Client: The target is an ArpU family phage packaging/lysis transcriptional regulator from Ligilactobacillus.

Its sequence is: MNDKEKEIIKQVKRFFYKDYPKYKQLSVFADLSSVNFDGVKSSSNINHQEQRMVKAIEAKNIVEMVNTIIDNICDSRYKTILKKCYLQNVPKWQVENELMYSHSTFYKLQNEALLLFAELFNKIIEVTI

The starting minibinder, 63 residues long, is: MSSIEELLEENKKIRKEVKEEVKRIFKKNGIDDKEFFEAVMRALSIAILLILLKEYFEKQKKQ

Computed backbone of the complex, before any changes:
């Protein structure tokens, strides 16, 4: 695995560890705010509320995009590892046991899954955002 | 994956059209907040991309 691939894996792990939980938290606000939007009107406080709402909608769509990419991965081993380890936060040792993988096989498949996810996610998101 | 490149080009075209409409709406409602405009545009661009991506994967399933 070359240095570029190692850096990509580091960036994807950082996204799942730091960014994705924040997007998931914010996305809940988008669901709640759909009920109250009509009552909010023109003041400086309303402008802050509108900005929070737009950011929540963005977060909801990012979460859905991550889910869409992972759901459309053909290899079930990569899909399962990504869902359990990074979306559901199942401990890696438990996933290894459930899938009956050795530690070395799991590590190899995990890195391959992260690179595959990054190929789709970084190419699409980096150009748009 | 030449289809992905086409998806990104279509996203860019749609985003350009949506940007003009958002400008019109902001002007009509007296909204002159550059940071808010950019946040709205980013949220819409991601939404458009999500729609196009879902269509792309649906086409892959039919092939």
């Amino acid at each position: 695995m070359n240095d570029k691939e190692k850096e990509i894996i580091k960036q994807v792990k950082r996204f799942f560890y730091k960014d994705y939980p924040k997007y998931k938290q914010l996305s809940v606000f988008a669901d709640l705010s759909s009920v109250n939007f009509d009552g909010v009107k023109s003041s400086s406080n309303i402008n802050h509320q509108e900005q929070r709402m737009v950011k929540a909608i963005e977060a909801k769509n990012i979460v859905e995009m991550v889910n869409t990419i992972i759901d459309n991965i053909c290899d079930s081993r990569y899909k399962t590892i990504l869902k359990k380890c990074y979306l559901q936060n199942v401990p890696k040792w438990q996933v290894e046991n459930e899938l009956m993988y050795s530690h070395s096989t799991f590590y190899k498949l995990q890195n391959e899954a992260l690179l595959l996810f990054a190929e789709l996610f970084n190419k699409i998101i980096e150009v748009t955002i | 994956m030449s289809s992905i490149e086409e998806l990104l080009e279509e996203n860019k075209k749609i985003r350009k059209e949506v940007k003009e409409e958002v400008k019109r709406i902001f002007k009509k409602n007296g909204i002159d907040d550059k940071e808010f405009f950019e946040a709205v545009m980013r949220a819409l661009s991601i939404a458009i991309l999500l729609i196009l991506l879902k269509e792309y994967f649906e086409k892959q399933k039919k092939q």

What is the site like?

Consultant: It is a helical surface with both charged and nonpolar stretches. Along the binder's second helix, Phe36 lies against target Glu50, Gln51 and Val54, while Ile46, Leu49, Leu50, Leu53 and Phe57 cover a strip including target Ile62, Met65, Thr68 and Ile124. Binder Arg42 and Lys54 form salt bridges with target Glu58 and Glu64, and the first helix meets target Lys123 and Val127. Every structure and outcome here is computed, with no experimental confirmation.

Client: Each round alters the baseline, the best binder so far. Is R42H/S45N/L53N bad news for binding?

Consultant: Yes, predicted binding suffers badly. In the baseline, Arg42 pairs with target Glu58, Leu53 rests on target Ile124, and Ser45 has no consistent partner. The variant cannot be placed reliably. It may lose both a charge pair and a nonpolar contact, but no single replacement can be blamed.

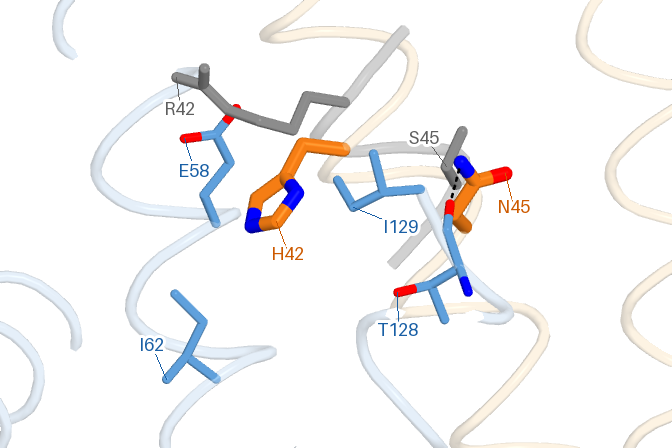
R42H and S45N near target Glu58, Ile62 and Thr128, with old side chains gray, new ones orange and target residues blue. Here and below, any dashes link polar atoms that lie close in one sampled model; the discussion ignores those that don't recur across predictions.

Client: Should M1R/L50E be avoided?

Consultant: Yes, predicted binding drops. Met1 only grazes target Leu120, whereas Leu50 nestles among target Asn61, Glu64 and Met65. The new arrangement is uncertain, but a glutamate beside the negatively charged Glu64 is the likelier problem.

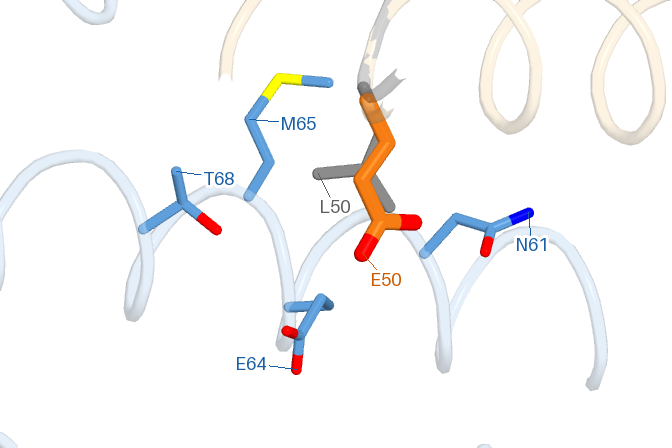
L50E, overlaid on the earlier design's pose, near target Asn61, Glu64 and Met65.

Client: Would L53D/F57N help or hurt the interaction?

Consultant: Hurt, by the prediction. Leu53 covers target Ile124, and Phe57 lies against target Thr68 and Asn72. No dependable placement emerges for the variant; presumably the smaller, polar side chains cannot supply the same packing.

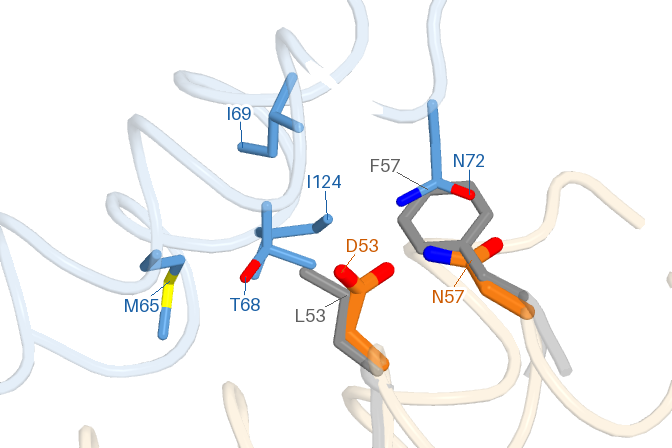
L53D/F57N, overlaid on the earlier design's pose, near target Thr68, Asn72 and Ile124.

Client: Imagine the baseline with only F57E. How would its affinity compare?

Consultant: Its predicted affinity is lower, and this time one replacement is responsible. The glutamate's contacts are unclear, but it probably cannot stand in for the broad ring lying across target Thr68 and Asn72.

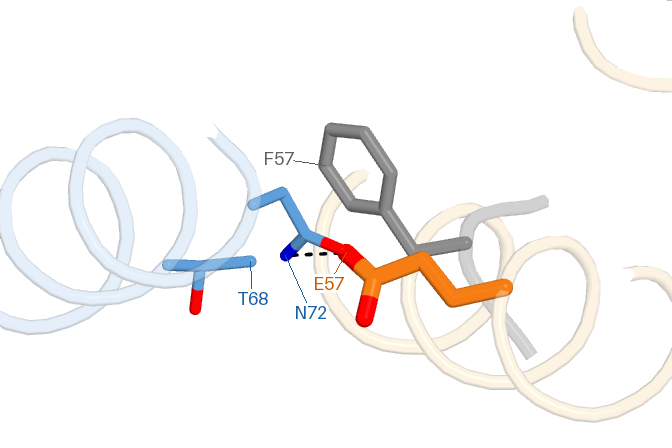
F57E beside target Thr68 and Asn72.

Client: Frankly, is A39Q/R42L/L53F bad news?

Consultant: Yes, modelled binding suffers. Ala39 only brushes target Val54, but Arg42 pairs with target Glu58, which leucine cannot do. Phenylalanine may also be too bulky where Leu53 meets target Ile124. Without a trustworthy structure, both explanations remain inferences.

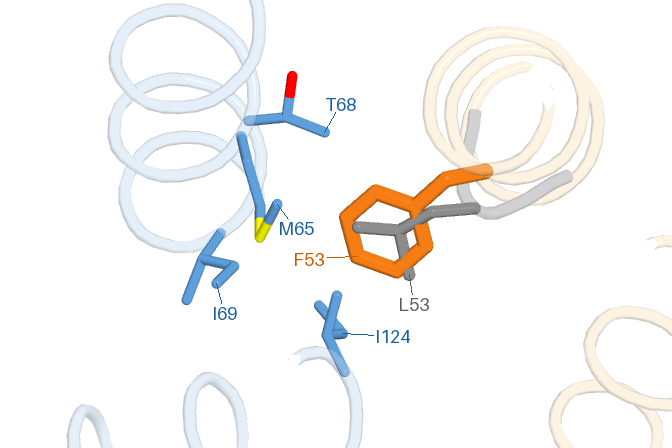
L53F among target Met65, Thr68, Ile69 and Ile124.

Client: Should I steer clear of I4P/A39R/R42I?

Consultant: Yes, binding is expected to drop, and the binder's position becomes uncertain. Isoleucine cannot keep the salt bridge to target Glu58. Proline may disturb the helix where Ile4 meets target Lys123, and Arg39 would put positive charge near target Lys55.

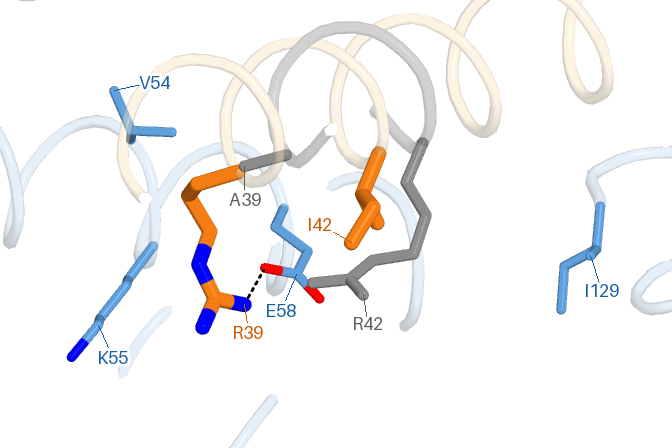
A39R and R42I near target Val54, Lys55 and Glu58.

Client: Does A43S/L50A help or hurt?

Consultant: It hurts predicted binding. Ala43 sits against target Glu58, and Leu50 spans target Asn61, Glu64 and Met65. The variant has no clear placement. Shortening the leucine plausibly leaves a gap, though serine, which favors helices less than alanine does, may contribute.

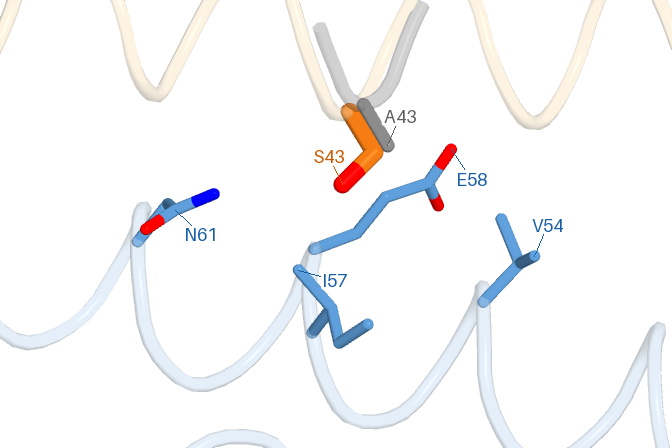
A43S near target Val54, Ile57, Glu58 and Asn61.

Client: Suppose the only difference is L53I. How does affinity compare?

Consultant: It is predicted to be lower. Isoleucine is as large and as nonpolar as leucine, but branches closer to the backbone. That suggests shape or helix preference matters beside target Ile124, although there are no reliable new contacts to confirm it.

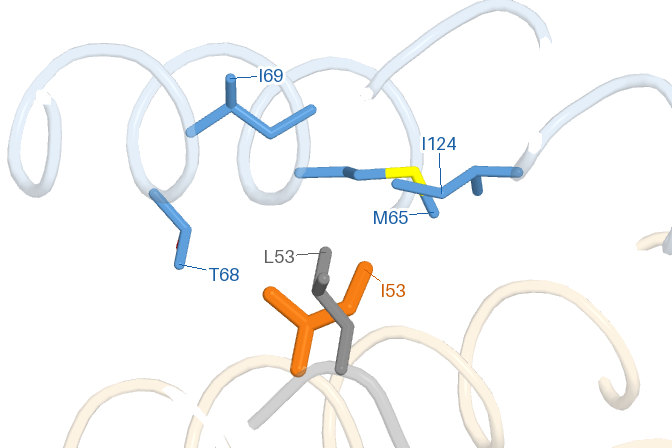
L53I among target Met65, Thr68, Ile69 and Ile124.

Client: Is N11H bad news for binding?

Consultant: No, good news: predicted binding rises, and His11 joins the baseline. Asn11 has no regular partner, while histidine just reaches target Val127. Binder Leu53 also gains contact with target Ile69. The direct touch is light, so a subtle settling of the helices may be part of the explanation.

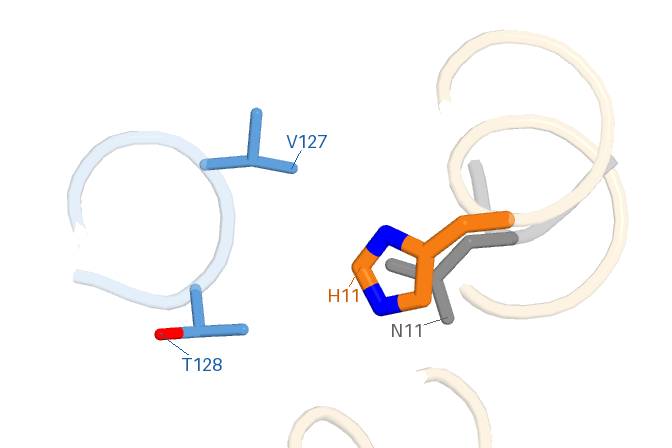
N11H near target Val127 and Thr128.

Client: Should E38K/A39L be avoided?

Consultant: No, it boosts predicted binding, and both replacements carry forward. Where Ala39 only skims target Val54, Leu39 fits against target Gln51, Val54 and Lys55. Even glutamine and lysine have hydrocarbon stretches that a leucine can cover. Position 38 has no lasting contact either way, so Leu39 is the likelier contributor, though this round doesn't separate them.

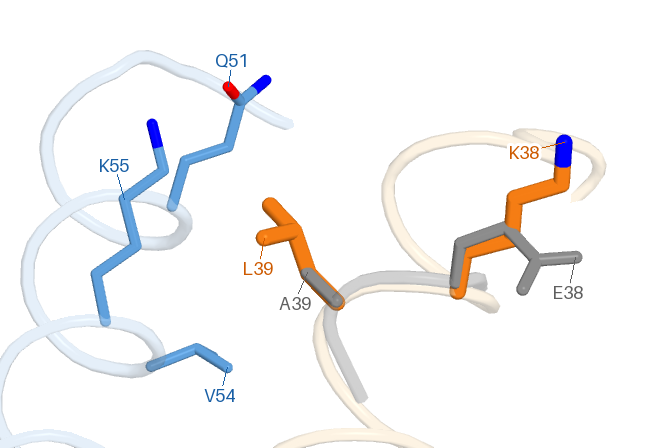
E38K/A39L with target Gln51, Val54 and Lys55.

Client: Would I31A/F36I help or hurt?

Consultant: Neither, really: predicted binding is about the same, and the baseline stays. Loop position 31 engages the target in neither version. Ile36 gives up the ring's packing against target Glu50, Gln51 and Val54 for glancing contact with target Asn47 and Gln51. The contacts don't explain why that costs so little.

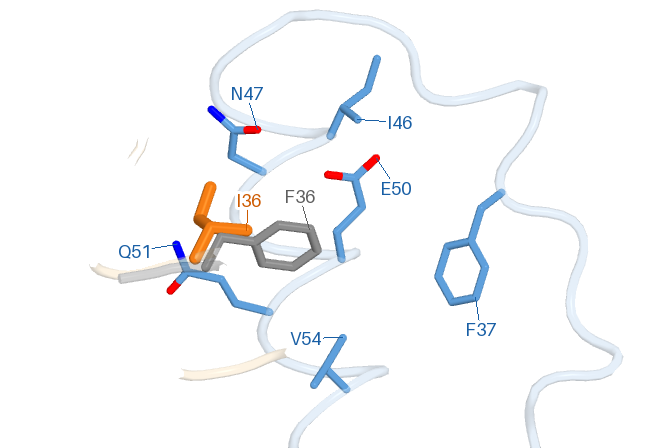
F36I near target Asn47, Glu50, Gln51 and Val54.

Client: Picture the baseline with L39E/A43N/L49W. Where would its affinity stand?

Consultant: Far lower, as computed, with no credible bound arrangement. Glutamate replaces the leucine covering target Val54, asparagine adds bulk where Ala43 meets target Glu58, and tryptophan may overfill Leu49's place beside target Ile124 and Thr128. Any of them could contribute.

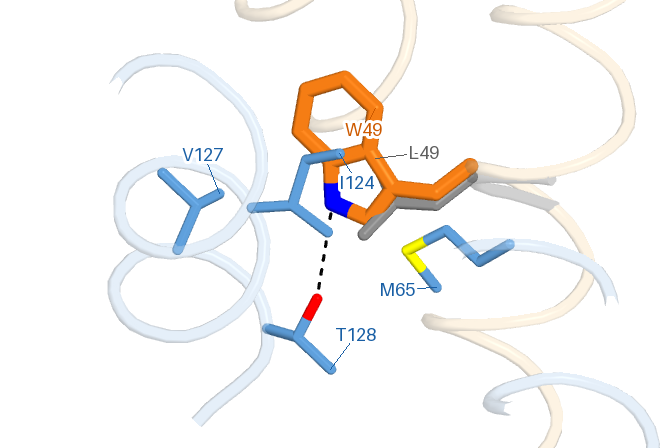
L49W near target Met65, Ile124, Val127 and Thr128.

Client: Plainly, is F36L/F57L bad news?

Consultant: Yes, predicted binding suffers severely. Leu36 keeps target Glu50 and Gln51 but loses Val54. Phe57 by now spans target Thr68, Ile69, Asn72 and Leu120, of which Leu57 keeps only Asn72, although binder Leu53 picks up Leu120. Since I31A/F36I tolerates losing the ring at 36, position 57 is the stronger suspect.

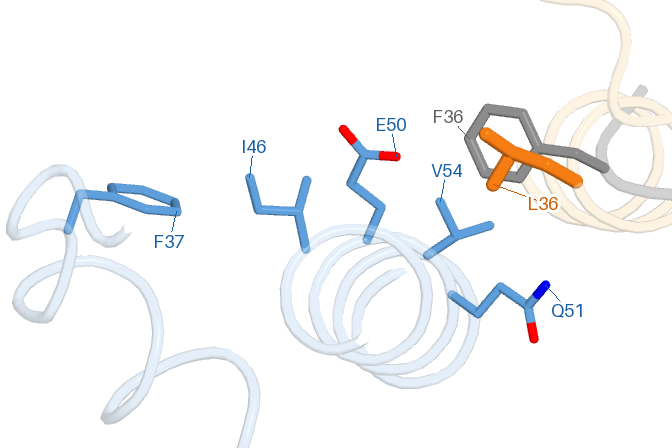
F36L near target Glu50, Gln51 and Val54.

Client: Is L39F/L53N one to avoid?

Consultant: Yes, modelled binding drops sharply, and the variant's placement is unresolved. Baseline Leu53 lies against target Thr68, Ile69 and Ile124, largely nonpolar surroundings that probably suit asparagine poorly. Phenylalanine might also crowd Leu39's spot by target Gln51, Val54 and Lys55.

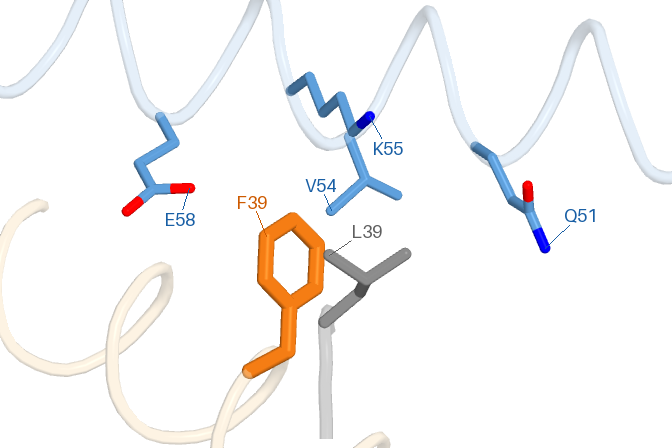
L39F near target Gln51, Val54 and Lys55.

Client: Would F36Y/L49I help or hurt the interaction?

Consultant: Help, according to the prediction, so both enter the baseline. Tyr36 keeps a ring against target Gln51 and Val54 and trades Glu50 for the target's Ile46. Ile49 retains target Ile124 but leaves Thr128, which binder Ser45 now meets. Binder Phe57 loses target Ile69. With contacts both gained and lost, the source of the improvement is unclear.

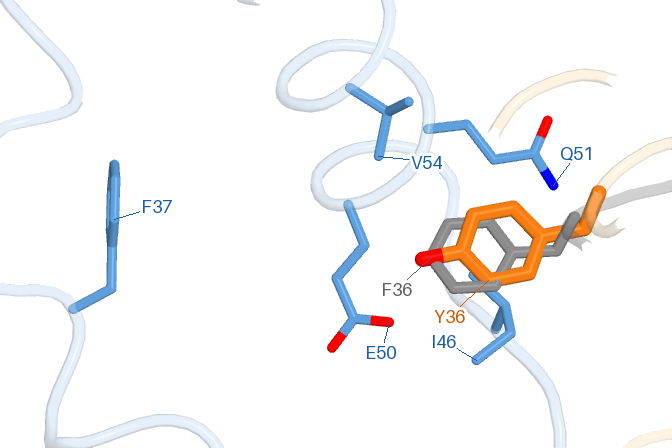
F36Y near target Ile46, Glu50, Gln51 and Val54.

Client: Imagine adding N29R/I46V/I49A. How would affinity compare?

Consultant: Predicted affinity is higher, and this becomes the baseline. Unlike Asn29, Arg29 reaches the target, forming a salt bridge with Glu50, and binder Tyr36 gains a hydrogen bond to the same glutamate. Binder Val46 keeps isoleucine's contacts with target Glu58, Asn61, Ile62 and Thr128, while Ala49 only grazes target Met65, Ile124 and Thr128. The new polar contacts may outweigh the lighter packing, or the smaller side chains may let the helix settle better.

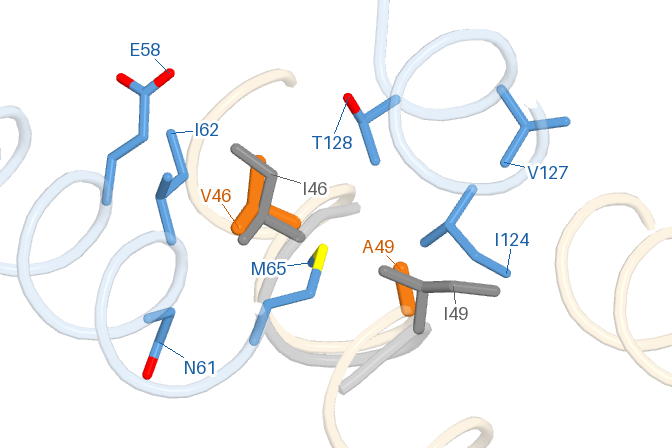
I46V and I49A near target Glu58, Ile62, Met65, Ile124 and Thr128.

Client: Is A43R bad news for binding?

Consultant: Yes, predicted binding falls steeply. Ala43 tucks against target Glu58, but arginine lies against target Val54 and Ile57 instead, forming no salt bridge. Binder Tyr36 loses its hydrogen bond to target Glu50 and its packing on Gln51, though binder Leu8 gains target Lys123. The long side chain probably shifts the helix: a nearby opposite charge is little use without room to pair.

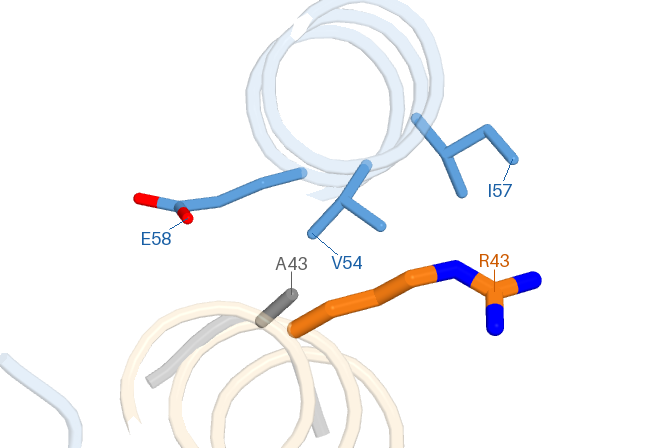
A43R near target Val54, Ile57 and Glu58.

Client: Should S45G/A47F/F57L be avoided?

Consultant: Yes, computed binding drops. Gly45 retains little of serine's contact with target Thr128 and may loosen the helix. Phe47, like alanine, only brushes target Asn61. Leu57 keeps target Thr68 and Asn72 but loses Leu120, again consistent with a preference for the ring there.

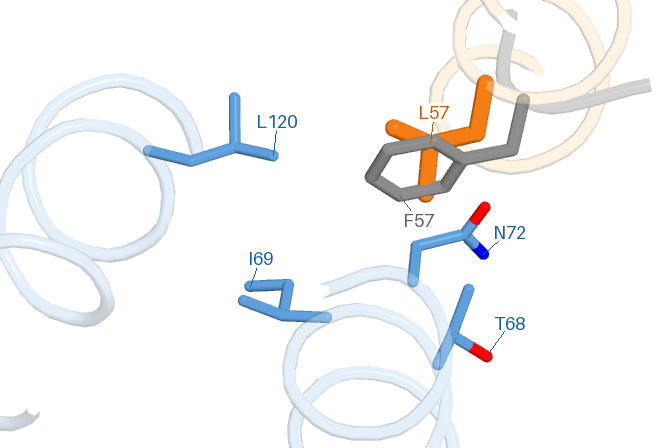
F57L near target Thr68, Asn72 and Leu120.

Client: Which design comes out best overall?

Consultant: The one carrying N11H/N29R/F36Y/E38K/A39L/I46V/L49A. It is predicted to bind far better than the start, and its interface is modelled with confidence.

Its sequence is: MSSIEELLEEHKKIRKEVKEEVKRIFKKRGIDDKEYFKLVMRALSVAIALILLKEYFEKQKKQ

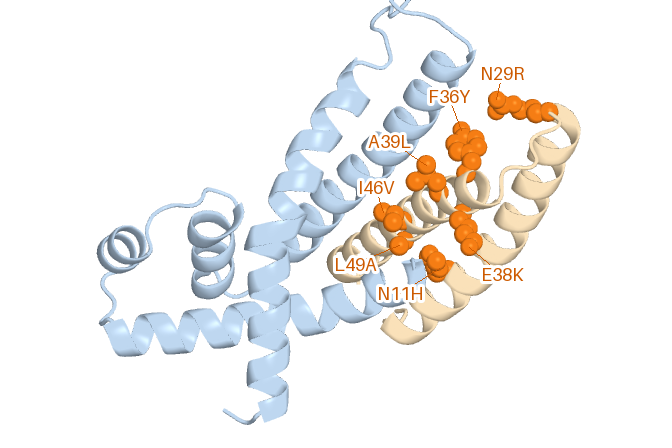
The whole final complex, with the target pale blue, the binder pale orange and side chains that differ from the start as orange spheres.

Client: What does this target want from a binder?

Consultant: The predictions favor a nonpolar helical face with well-placed positive charges. Binder Leu50 covers target Met65, Leu53 meets target Ile69, and Phe57 spans target Thr68, Asn72 and Leu120. Single replacements give the clearest support for keeping Leu53, Phe57 and the small Ala43. Leucine at 39 appears to suit target Val54, while binder positions 46 and 49 accept valine and alanine. On the first helix, histidine is favored at 11, beside target Val127.

For the target's acidic residues, the favored design pairs binder Arg29 and Tyr36 with Glu50, Arg42 with Glu58, and Lys54 with Glu64, although no round isolates those pairings.

The predictions disfavor polar or acidic side chains at binder positions 50, 53 and 57, even isoleucine at 53, and bulk at 43. Combinations that remove Arg42 or trade Phe57 for leucine also fare poorly, so both residues are best kept.